Changing a nanobody against a folate pathway enzyme

The target is 2-amino-4-hydroxy-6-hydroxymethyldihydropteridine pyrophosphokinase from Bacteroidales.

Target sequence: MKEVVLSVASNVENRREKMVAAMDWLTGVLAPLRSSMLYTTTALHGDSTYLNAVAQGYTDVPLEQLNALLKQHEIAEGRTEEMRARKQVPIDIDIVIYDGEILRPNDYNQAFFQKGWKEIGS

Starting nanobody, numbered sequentially along the chain: QVQLVESGGGLVQAGGSLRLSCAASGRTSSIYSMGWFRQAQGKEREFVATIRWSDGRTYYTNSVKGRFTISRDDATNTVYLQMNSLKPEDTAIYYCAATARVYDDDDENFYIRDYWGQGTQVTVSS

Computed backbone of the complex, before any changes:
């Protein structure tokens, strides 16, 4: 199985409900799974408030198939072109690390990821 | 908190069978899944099998498919690993593991944590 580290985020009004549902759903996608708590971040030049979490788990699913599964789930949870245009994120679940390889180095280096990642590593 | 206790390890000849048990106690209502991992001497810990608590769906690593069966007893919060047609390469310490939700009191914040047993030795002689 491949080790995977995910970044999970939501900034919509019901972001807590979106985050809870996403974390529950992920327990059926990766096994075993562990995560950080939910935590709040704010964009430097915006007024958007995000809830974030980092999740770490294992999969037999190849990278491309896992990414497609996550994108399908994001769409099922409300991702649309209209929401993207308004910078509304019902749920984002991004693969940051796959099998020890950092796939999103810009995200990896950000505070919104590092806070949760350090909590998992403690 | 969830506590996991394994049992059923031992020495067996190749081709033989063993049944491992893992009993969960504590806040067991928060368990999403339970399963087994193993670690052979000098190797990294590897996934063996897991069972999802909500619907009983099972997953296996390829090297044990058709030989090992994971099952559960909801009444006793116990998971079993029936290991058949054992091979010397199955020799390892077998660990029970659980994925569970942990609440931060009544603030409704939570995180997901893995819990691990102490391990039980399985030795398969040729």
């Amino acid at each position: 199985m491949k080790e995977v580290v995910l970044s999970v985020a939501s900034n919509v009004e019901n972001r807590r409900e979106k985050m809870v549902a996403a974390m529950d759903w992920l327990t059926g996608v990766l096994a075993p799974l562990r995560s950080s708590m939910l935590y709040t971040t704010t964009a430097l030049h915006g007024d958007s408030t995000y809830l974030n979490a980092v999740a770490q788990g294992y999969t037999d699913v190849p990278l491309e198939q896992l990414n497609a599964l996550l994108k399908q789930h994001e769409i099922a949870e409300g991702r649309t072109e209209e929401m993207r245009a308004r910078k509304q994120v019902p749920i984002d679940i991004d693969i940051v690390i796959y099998d020890g390889e950092i796939l999103r180095p810009n995200d990896y280096n950000q505070a919104f990821f590092q806070k949760g990642w350090k909590e998992i590593g403690s | 908190q969830v506590q996991l206790v394994e049992s059923g390890g031992g020495l067996v000849q190749a081709g033989g069978s063993l049944r491992l048990s893992c009993a969960a106690s504590g806040r067991t209502s928060s368990i999403y899944s339970m399963g087994w991992f193993r670690q052979a001497q000098g190797k990294e810990r590897e996934f063996v099998a897991t069972i999802r608590w909500s619907d009983g769906r099972t997953y296996y690593t390829n090297s044990v498919k058709g030989r090992f069966t994971i099952s559960r007893d909801d009444a006793t919060n116990t998971v079993y690993l029936q290991m058949n047609s054992l091979k010397p390469e199955d020799t390892a310490i077998y660990y029970c593991a659980a994925t569970a939700r942990v609440y931060d009191d009544d603030d409704e914040n939570f995180y997901i944590r893995d819990y691990w047993g102490q391990g039980t030795q399985v030795t398969v002689s040729s």

All structures and effects described here come from comparing computed predictions, and none has been measured.

The first trial changes two residues in the binder's CDR3, tyrosine 111 to phenylalanine and isoleucine 112 to glycine. Computed binding goes down sharply. In the starting design, Tyr111 rests against the target's Ser36 and Met37, while Ile112 fits against Met23, Leu33 and Arg34 and hydrogen bonds through its backbone to Ser35. The variant cannot be placed reliably on the target, so there are no new contacts to inspect. Glycine removes a hydrophobic side chain and loosens the backbone, which makes it the likelier cause, although the two changes are not separated. The starting design remains the template, the best design so far, on which each trial builds.

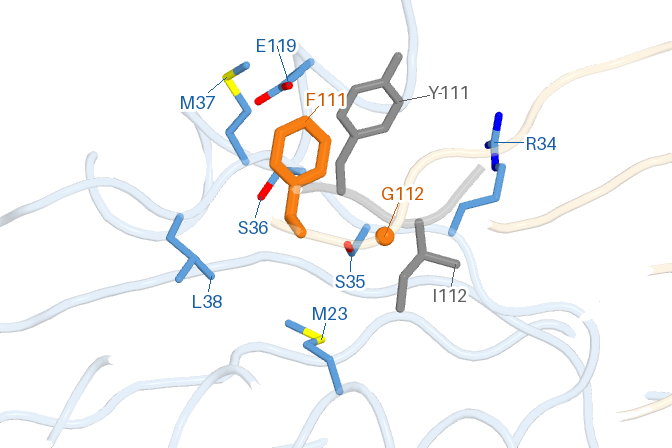
The binder's isoleucine 112 to glycine and tyrosine 111 to phenylalanine near the target's Met23 and Arg34 through Leu38, with old side chains in gray, new ones in orange and target residues in blue. Dashes in these pictures mark polar contacts in a single prediction; the text goes by what most predictions agree on, which may be fewer bonds.

Trial 2 changes valine 102 to serine, also in CDR3. The predicted effect is negative, and valine stays. Neither residue makes a lasting contact with the target, so the contacts do not explain the loss. Valine may help the loop hold its shape.

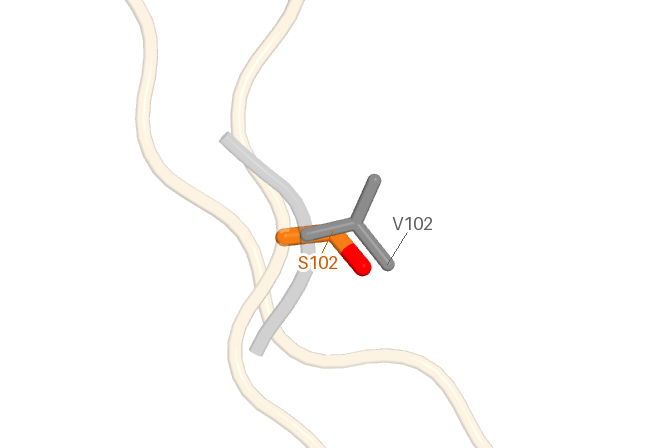
The binder's valine 102 to serine, with no target residue near enough to be drawn.

Trial 3 changes tyrosine 32 to leucine in CDR1, which is predicted to boost binding. Tyr32 hydrogen bonds to the target's Asp24 and lies against both Asp24 and Thr27, on one face of a helix. Leucine keeps only the contact with Thr27. Elsewhere, the binder's Phe37 gains contact with the target's Ala31, Asn109 with Leu38, and Ile112 with Ser35. The smaller side chain may let the rest of the binder settle more closely, which would outweigh the lost hydrogen bond. Leu32 joins the template.

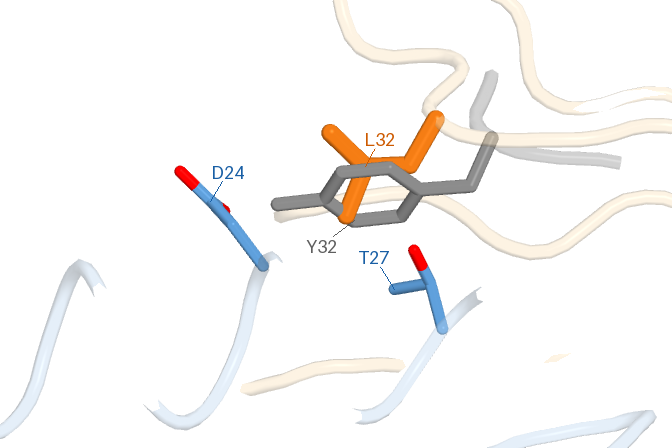
The binder's tyrosine 32 to leucine beside the target's Asp24 and Thr27.

Trial 4 combines serine 33 to leucine in CDR1 with aspartate 107 to glycine and tyrosine 111 to arginine in CDR3. The design ranks higher. Where Ser33 only grazes the target's Thr27, Leu33 leans on it. The binder's Thr99 also reaches Thr27, while Leu32 loses that contact. Gly107 gives up only a faint contact with the target's Arg16. Arg111 still lies along the target's Met37, and adds a hydrogen bond to the backbone of Ser35 and a salt bridge with Glu119. Arginine plausibly suits this site because its long stem can cover methionine while its charged tip reaches polar partners. The gain belongs to the three changes together, and all are carried forward.

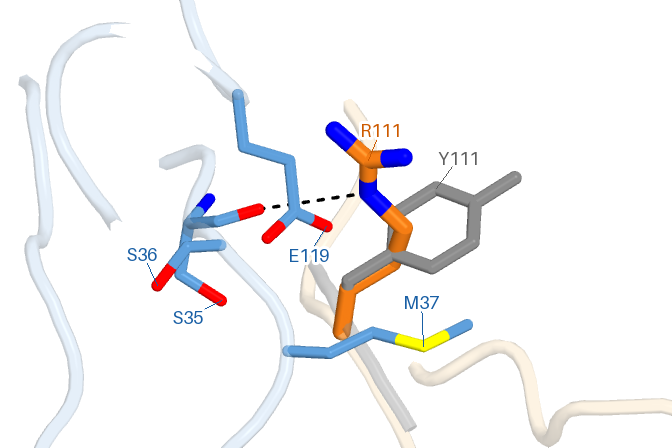
The binder's tyrosine 111 to arginine among the target's Ser35, Ser36, Met37 and Glu119.

Trial 5 changes leucine 32 to histidine, phenylalanine 110 to leucine and aspartate 114 to asparagine. This set is computed to be strongly unfavorable and is dropped. In the template, Leu32 is only loosely against the target, Phe110 covers its hydrophobic Val20, Met23 and Leu38, and Asp114 lies against its Arg34. No dependable binding arrangement emerges for the variant. Losing the ring on the hydrophobic patch is a reasonable suspect, but so is removing a negative charge beside an arginine.

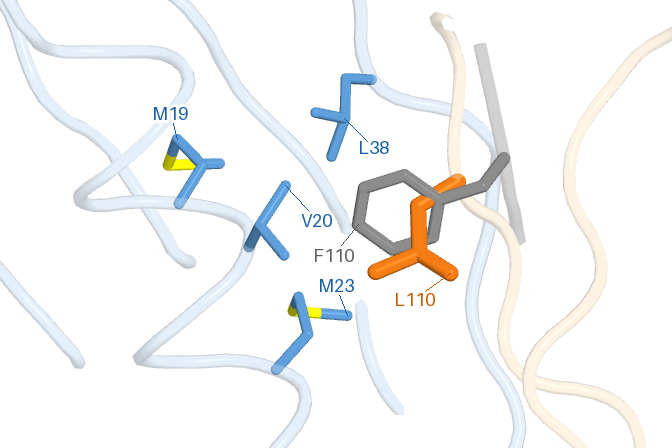
The binder's phenylalanine 110 to leucine near the target's Met19, Val20, Met23 and Leu38.

Trial 6 returns leucine 33 to serine and changes aspartate 114 to proline. Computed binding goes up. Pro114 keeps the contact with the target's Arg34 and adds one with Pro32. Its ring offers a nonpolar surface and may also stiffen the end of CDR3. Ser33 withdraws from the target's Thr27, and Leu32 takes up that contact again. The binder's Phe47 now meets the target's Ala31 and Arg52 meets Asp24, while several contacts go, including the salt bridge from the binder's Arg101 to Asp24. Proline's added contact is an appealing explanation, though the return to serine may contribute. Both changes enter the template.

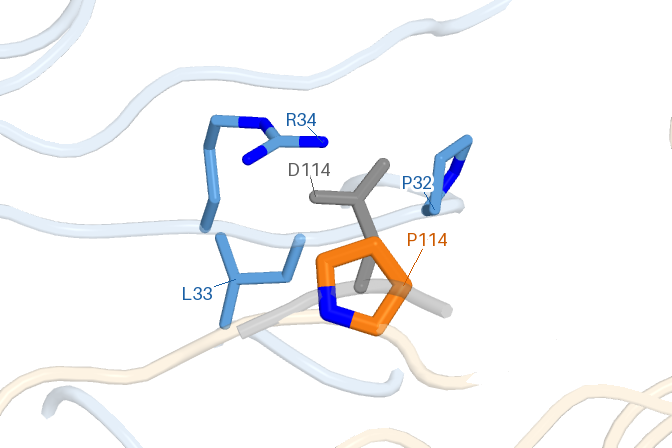
The binder's aspartate 114 to proline next to the target's Pro32, Leu33 and Arg34.

Trial 7 pairs threonine 99 to methionine with phenylalanine 110 to aspartate, both in CDR3. The predicted effect is large and negative, so neither is kept. Met99 reaches the target's Thr27, Ala31, Pro32 and Leu33, much more than threonine does. Asp110 forms a salt bridge with the target's Arg16 but abandons Val20 and Leu38. Its neighbors suffer too: Glu108 loses its backbone hydrogen bond to Arg16, and Asn109 loses its hold on Leu38. The binder's Arg113 also comes near the like charge of the target's Arg34. A new salt bridge seems to be poor compensation for uncovering a hydrophobic patch, though Met99 may share the blame.

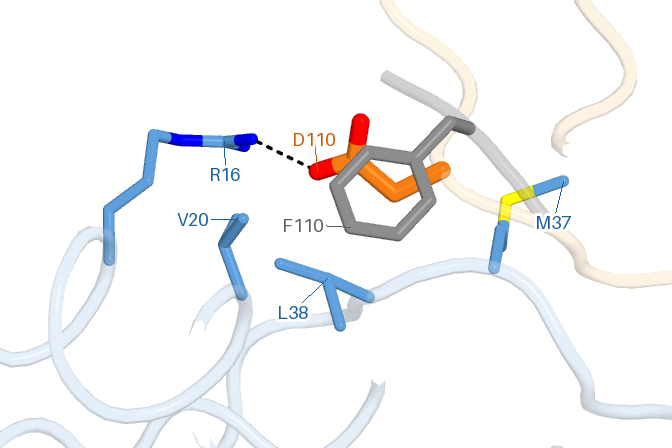
The binder's phenylalanine 110 to aspartate near the target's Arg16, Val20, Met37 and Leu38.

Trial 8 changes asparagine 109 to phenylalanine, and the design ranks far lower. Asn109 sits against the target's Met37 and Leu38 and hydrogen bonds to the backbone of Leu38. Phe109 loses that bond, makes a backbone hydrogen bond to Arg16, and moves onto Val20, Met23 and Leu38, the patch that the binder's Phe110 normally uses. Phe110 now meets Met37. Salt bridges form from the binder's Arg101 to Asp24 and from Glu108 to Arg16, but in CDR2, Arg52 and Ser54 lose contacts with Asp24 and Tyr59 leaves the target's Gly28. The second ring appears to pull the loop out of register. Asparagine stays.

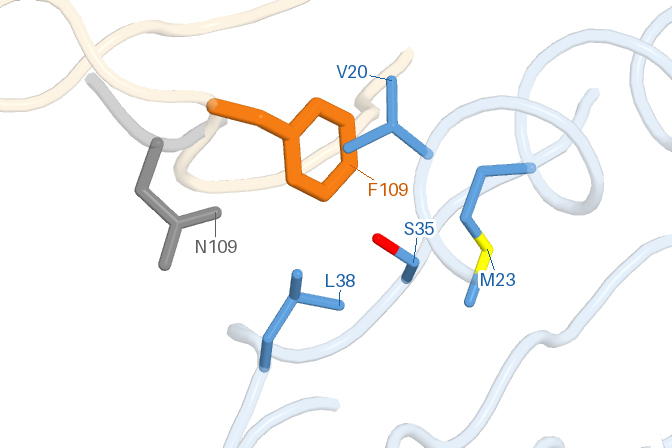
The binder's asparagine 109 to phenylalanine near the target's Val20, Met23, Ser35 and Leu38, with the old binder laid onto the new pose.

Trial 9 changes arginine 101 to tyrosine in CDR3. Computed binding holds about level, and the template keeps arginine. Either side chain only skims the target's Val20, and the one addition is a contact from the binder's Phe110 to the target's Arg16. Having already lost its salt bridge in this template, Arg101 apparently has little left to give up.

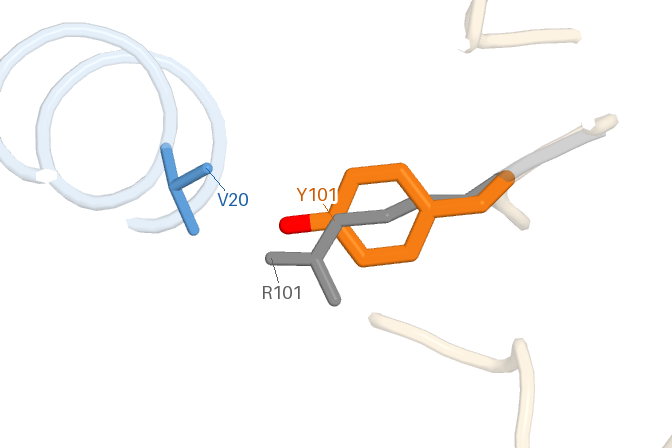
The binder's arginine 101 to tyrosine near the target's Val20.

Trial 10 changes tyrosine 59 to glycine, threonine 99 to isoleucine and phenylalanine 110 to isoleucine. Together they are predicted to diminish binding greatly. The binder shifts on the target: Ile99 lands on the target's Leu69 and Gln72, Gly59 brushes Ile75, and Ile110 ends up near Gly28, away from Val20 and Leu38. Removing two aromatic contacts at once may leave too little to hold the original position. The template is unchanged.

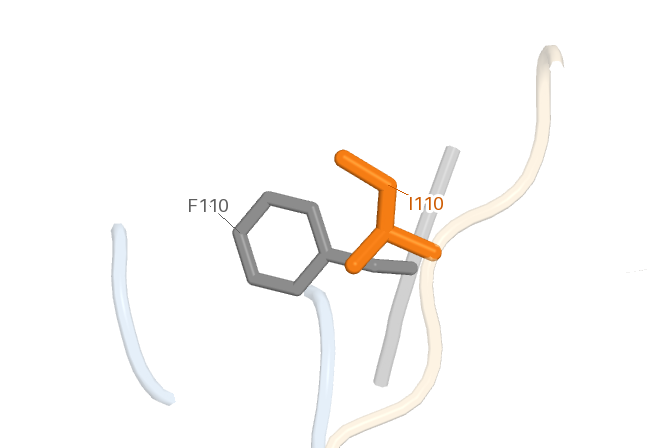
The binder's phenylalanine 110 to isoleucine, with the old binder laid onto the new pose and no target residue near enough to be drawn.

Trial 11 changes arginine 52 to tyrosine, arginine 101 to histidine and phenylalanine 110 to leucine. Computed binding drops steeply, and the set is discarded. Tyr52 stays against the target's Asp24 and hydrogen bonds to its backbone, where arginine bonds to the backbone of Trp25. His101 also bonds to Asp24, while the binder's Ser54 stops doing so. Leu110 holds the target's Val20 but not Leu38, and nearby Arg111 and Ile112 lose the target's Ser36 and Arg34. Leucine may be too small to span the patch, although it again arrives with other changes.

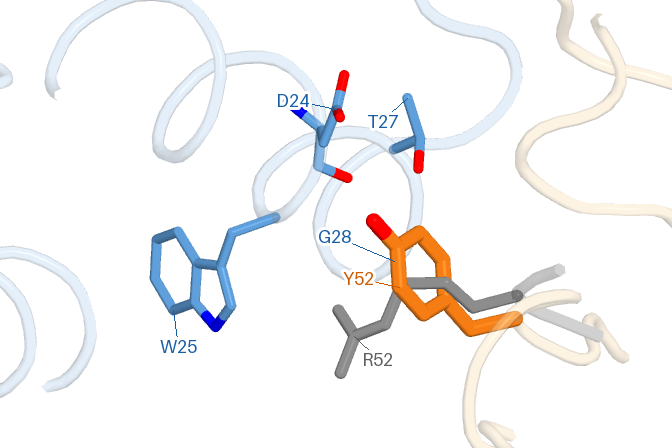
The binder's arginine 52 to tyrosine beside the target's Asp24, Trp25, Thr27 and Gly28.

Trial 12 changes tyrosine 59 to leucine, arginine 111 to isoleucine and proline 114 to aspartate. The combination is computed to be unfavorable and is not kept. Leu59 scarcely reaches the target's Gly28. Ile111 meets Ser36 and Met37, just as Arg111 does in this template, where the bridge to Glu119 no longer appears. Asp114 keeps the target's Pro32 and Arg34 and adds a salt bridge to the latter. The binder's Arg101 regains its bridge to Asp24, while Arg52 and Ser54 lose contacts there. The contacts single out no cause, but extra salt bridges again fail to bring a gain.

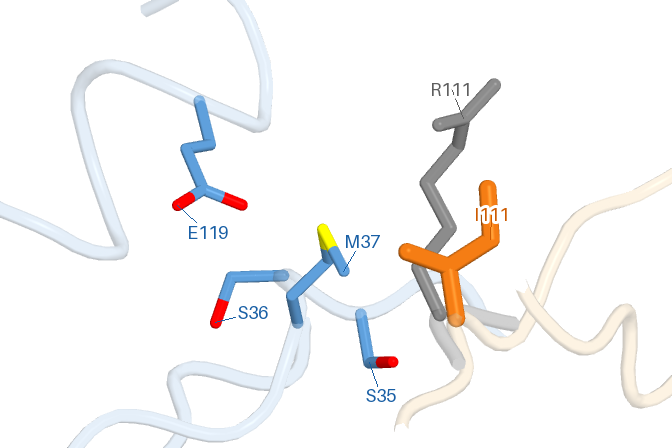
The binder's arginine 111 to isoleucine among the target's Ser35, Ser36, Met37 and Glu119.

Trial 13 changes tyrosine 59 to phenylalanine in CDR2, and the predicted effect is neutral. Both rings lie against the target's Gly28, where the absence of a side chain lets a flat group approach the backbone. The hydroxyl seems dispensable. Tyrosine remains in the template.

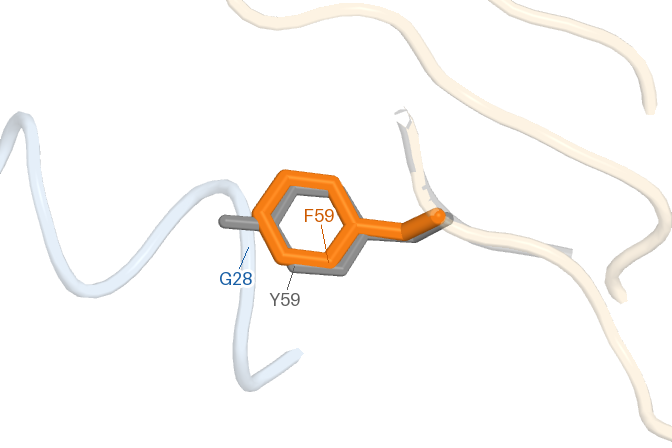
The binder's tyrosine 59 to phenylalanine against the target's Gly28.

Trial 14 changes serine 33 to lysine, tyrosine 59 to leucine and arginine 111 to valine. It ranks lower than the template, which stands. Lys33 rests on the target's Thr27 and hydrogen bonds to its backbone, but Leu32 loses Thr27, as it does when position 33 is leucine. These neighbors seem to compete for one spot. Leu59 has no lasting target contact, and Val111 keeps Ser36 and Met37. As in trial 12, leucine at 59 comes with a branched residue at 111, so their costs cannot be told apart.

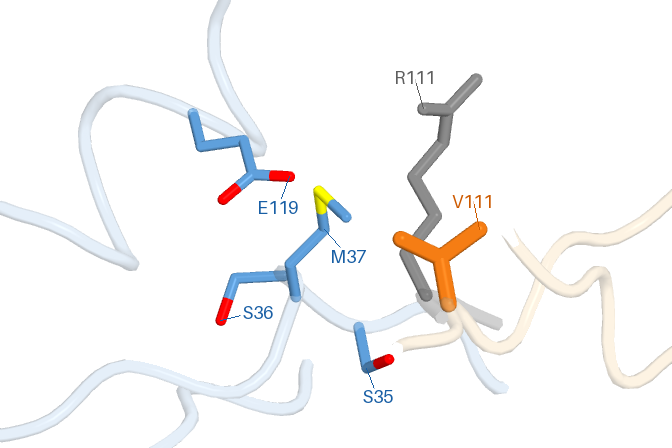
The binder's arginine 111 to valine among the target's Ser35, Ser36, Met37 and Glu119.

Trial 15 changes phenylalanine 110 to isoleucine on its own. Computed binding goes down, and phenylalanine stays. Ile110 touches the target's Leu38 and makes a backbone hydrogen bond with it, but no longer reaches Val20. The binder's Arg52 and Ser54 also lose contacts with the target's Asp24. This isolated change suggests that hydrophobicity is not enough at 110, and that the ring's reach across both Val20 and Leu38 matters. The loss is smaller than in trial 10, so the other changes probably added to that one.

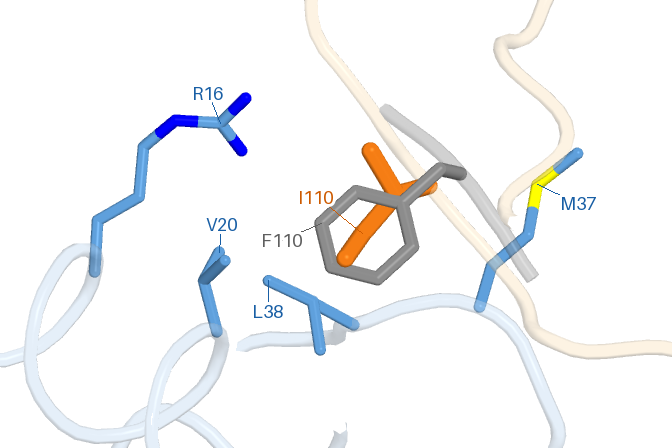
The binder's phenylalanine 110 to isoleucine near the target's Arg16, Val20, Met37 and Leu38.

Trial 16 combines tyrosine 59 to proline with threonine 99 to aspartate. The design ranks about even with the template and is not adopted. Pro59 makes only glancing contact with the target's Gly28, which the binder's Arg52 now covers. Asp99 settles against the target's Pro32 and Leu33 and hydrogen bonds to the backbone of Leu33. Arg52 and Ser54 lose contacts with Asp24, and Ile112 loses Arg34. Gains and losses may cancel, and evidently neither the ring at 59 nor those Asp24 contacts are indispensable.

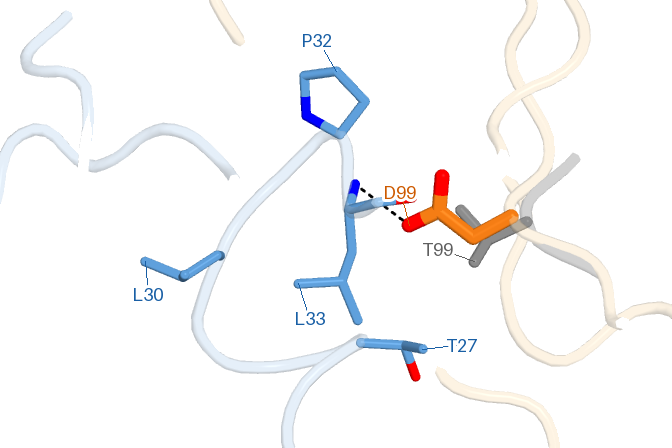
The binder's threonine 99 to aspartate near the target's Thr27, Leu30, Pro32 and Leu33.

Trial 17 changes leucine 32 to tyrosine and serine 33 to methionine. The pair is predicted to diminish binding severely and is dropped. Tyr32 hydrogen bonds to the backbone of the target's Val20 and presses against Met23, Asp24 and Thr27. Met33 also meets Thr27, and the binder's Arg52 loses its packing against Asp24. Although CDR1 touches more of the target, two bulky residues may crowd the helix, in keeping with the preference for leucine in trial 3.

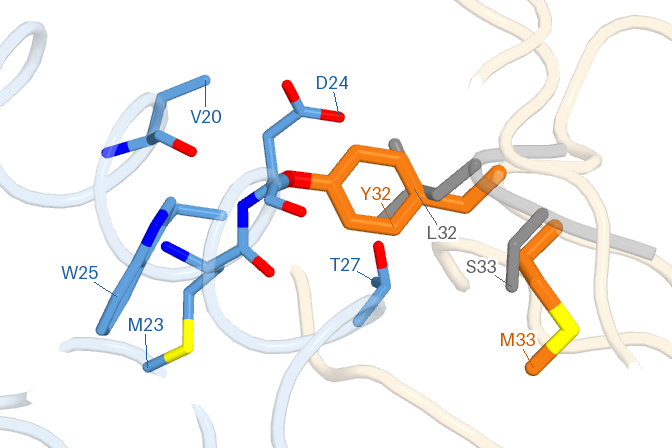
The binder's leucine 32 to tyrosine and serine 33 to methionine along the target's Val20, Met23, Asp24, Trp25 and Thr27.

The best design overall is the template from trial 6. It ranks far higher than the start, and its interface is predicted with confidence. It carries tyrosine 32 to leucine, aspartate 107 to glycine, tyrosine 111 to arginine and aspartate 114 to proline.

Final sequence: QVQLVESGGGLVQAGGSLRLSCAASGRTSSILSMGWFRQAQGKEREFVATIRWSDGRTYYTNSVKGRFTISRDDATNTVYLQMNSLKPEDTAIYYCAATARVYDDDGENFRIRPYWGQGTQVTVSS

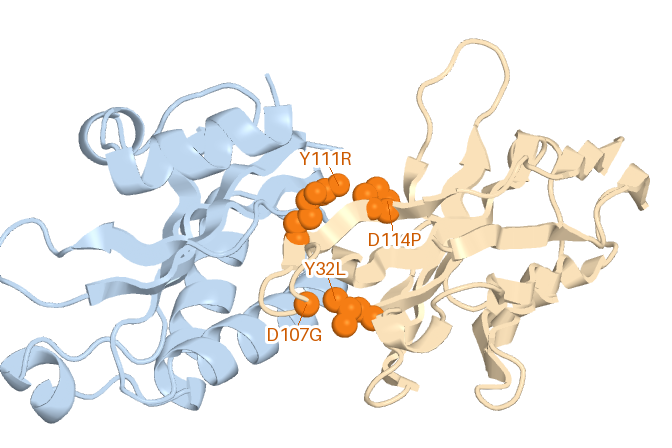
The whole final complex, with the target in pale blue, the binder in pale orange and side chains that differ from the start as orange spheres.

Against this target, the predictions favor an interface carried by the binder's CDR3 positions 109 to 114. They favor asparagine at 109, bonding to the backbone of the target's Leu38, and phenylalanine at 110, spanning Val20 and Leu38. Ile112 supplies a hydrophobic side chain for the target's Met23 and Leu33 and backbone hydrogen bonds to Ser35. Arginine at 111, along the target's Ser36 and Met37, and proline at 114, against Pro32 and Arg34, both belong to improved designs, though neither is tested alone.

Around that core, the predictions favor modest side chains in CDR1, with leucine at 32 against the target's Thr27 and a small serine at 33. The binder's Arg52 and Ser54 provide polar contacts at the target's Asp24 and Trp25, and its framework residues Phe37, Phe47 and Trp116 cover the target's Met1, Ala31 and Pro32. Positions 59 and 101 allow some variation. The predictions argue against a smaller or charged residue at 110, a second ring at 109, bulky pairs in CDR1, serine at 102 and probably glycine at 112, and against giving up hydrophobic fit to gain a salt bridge.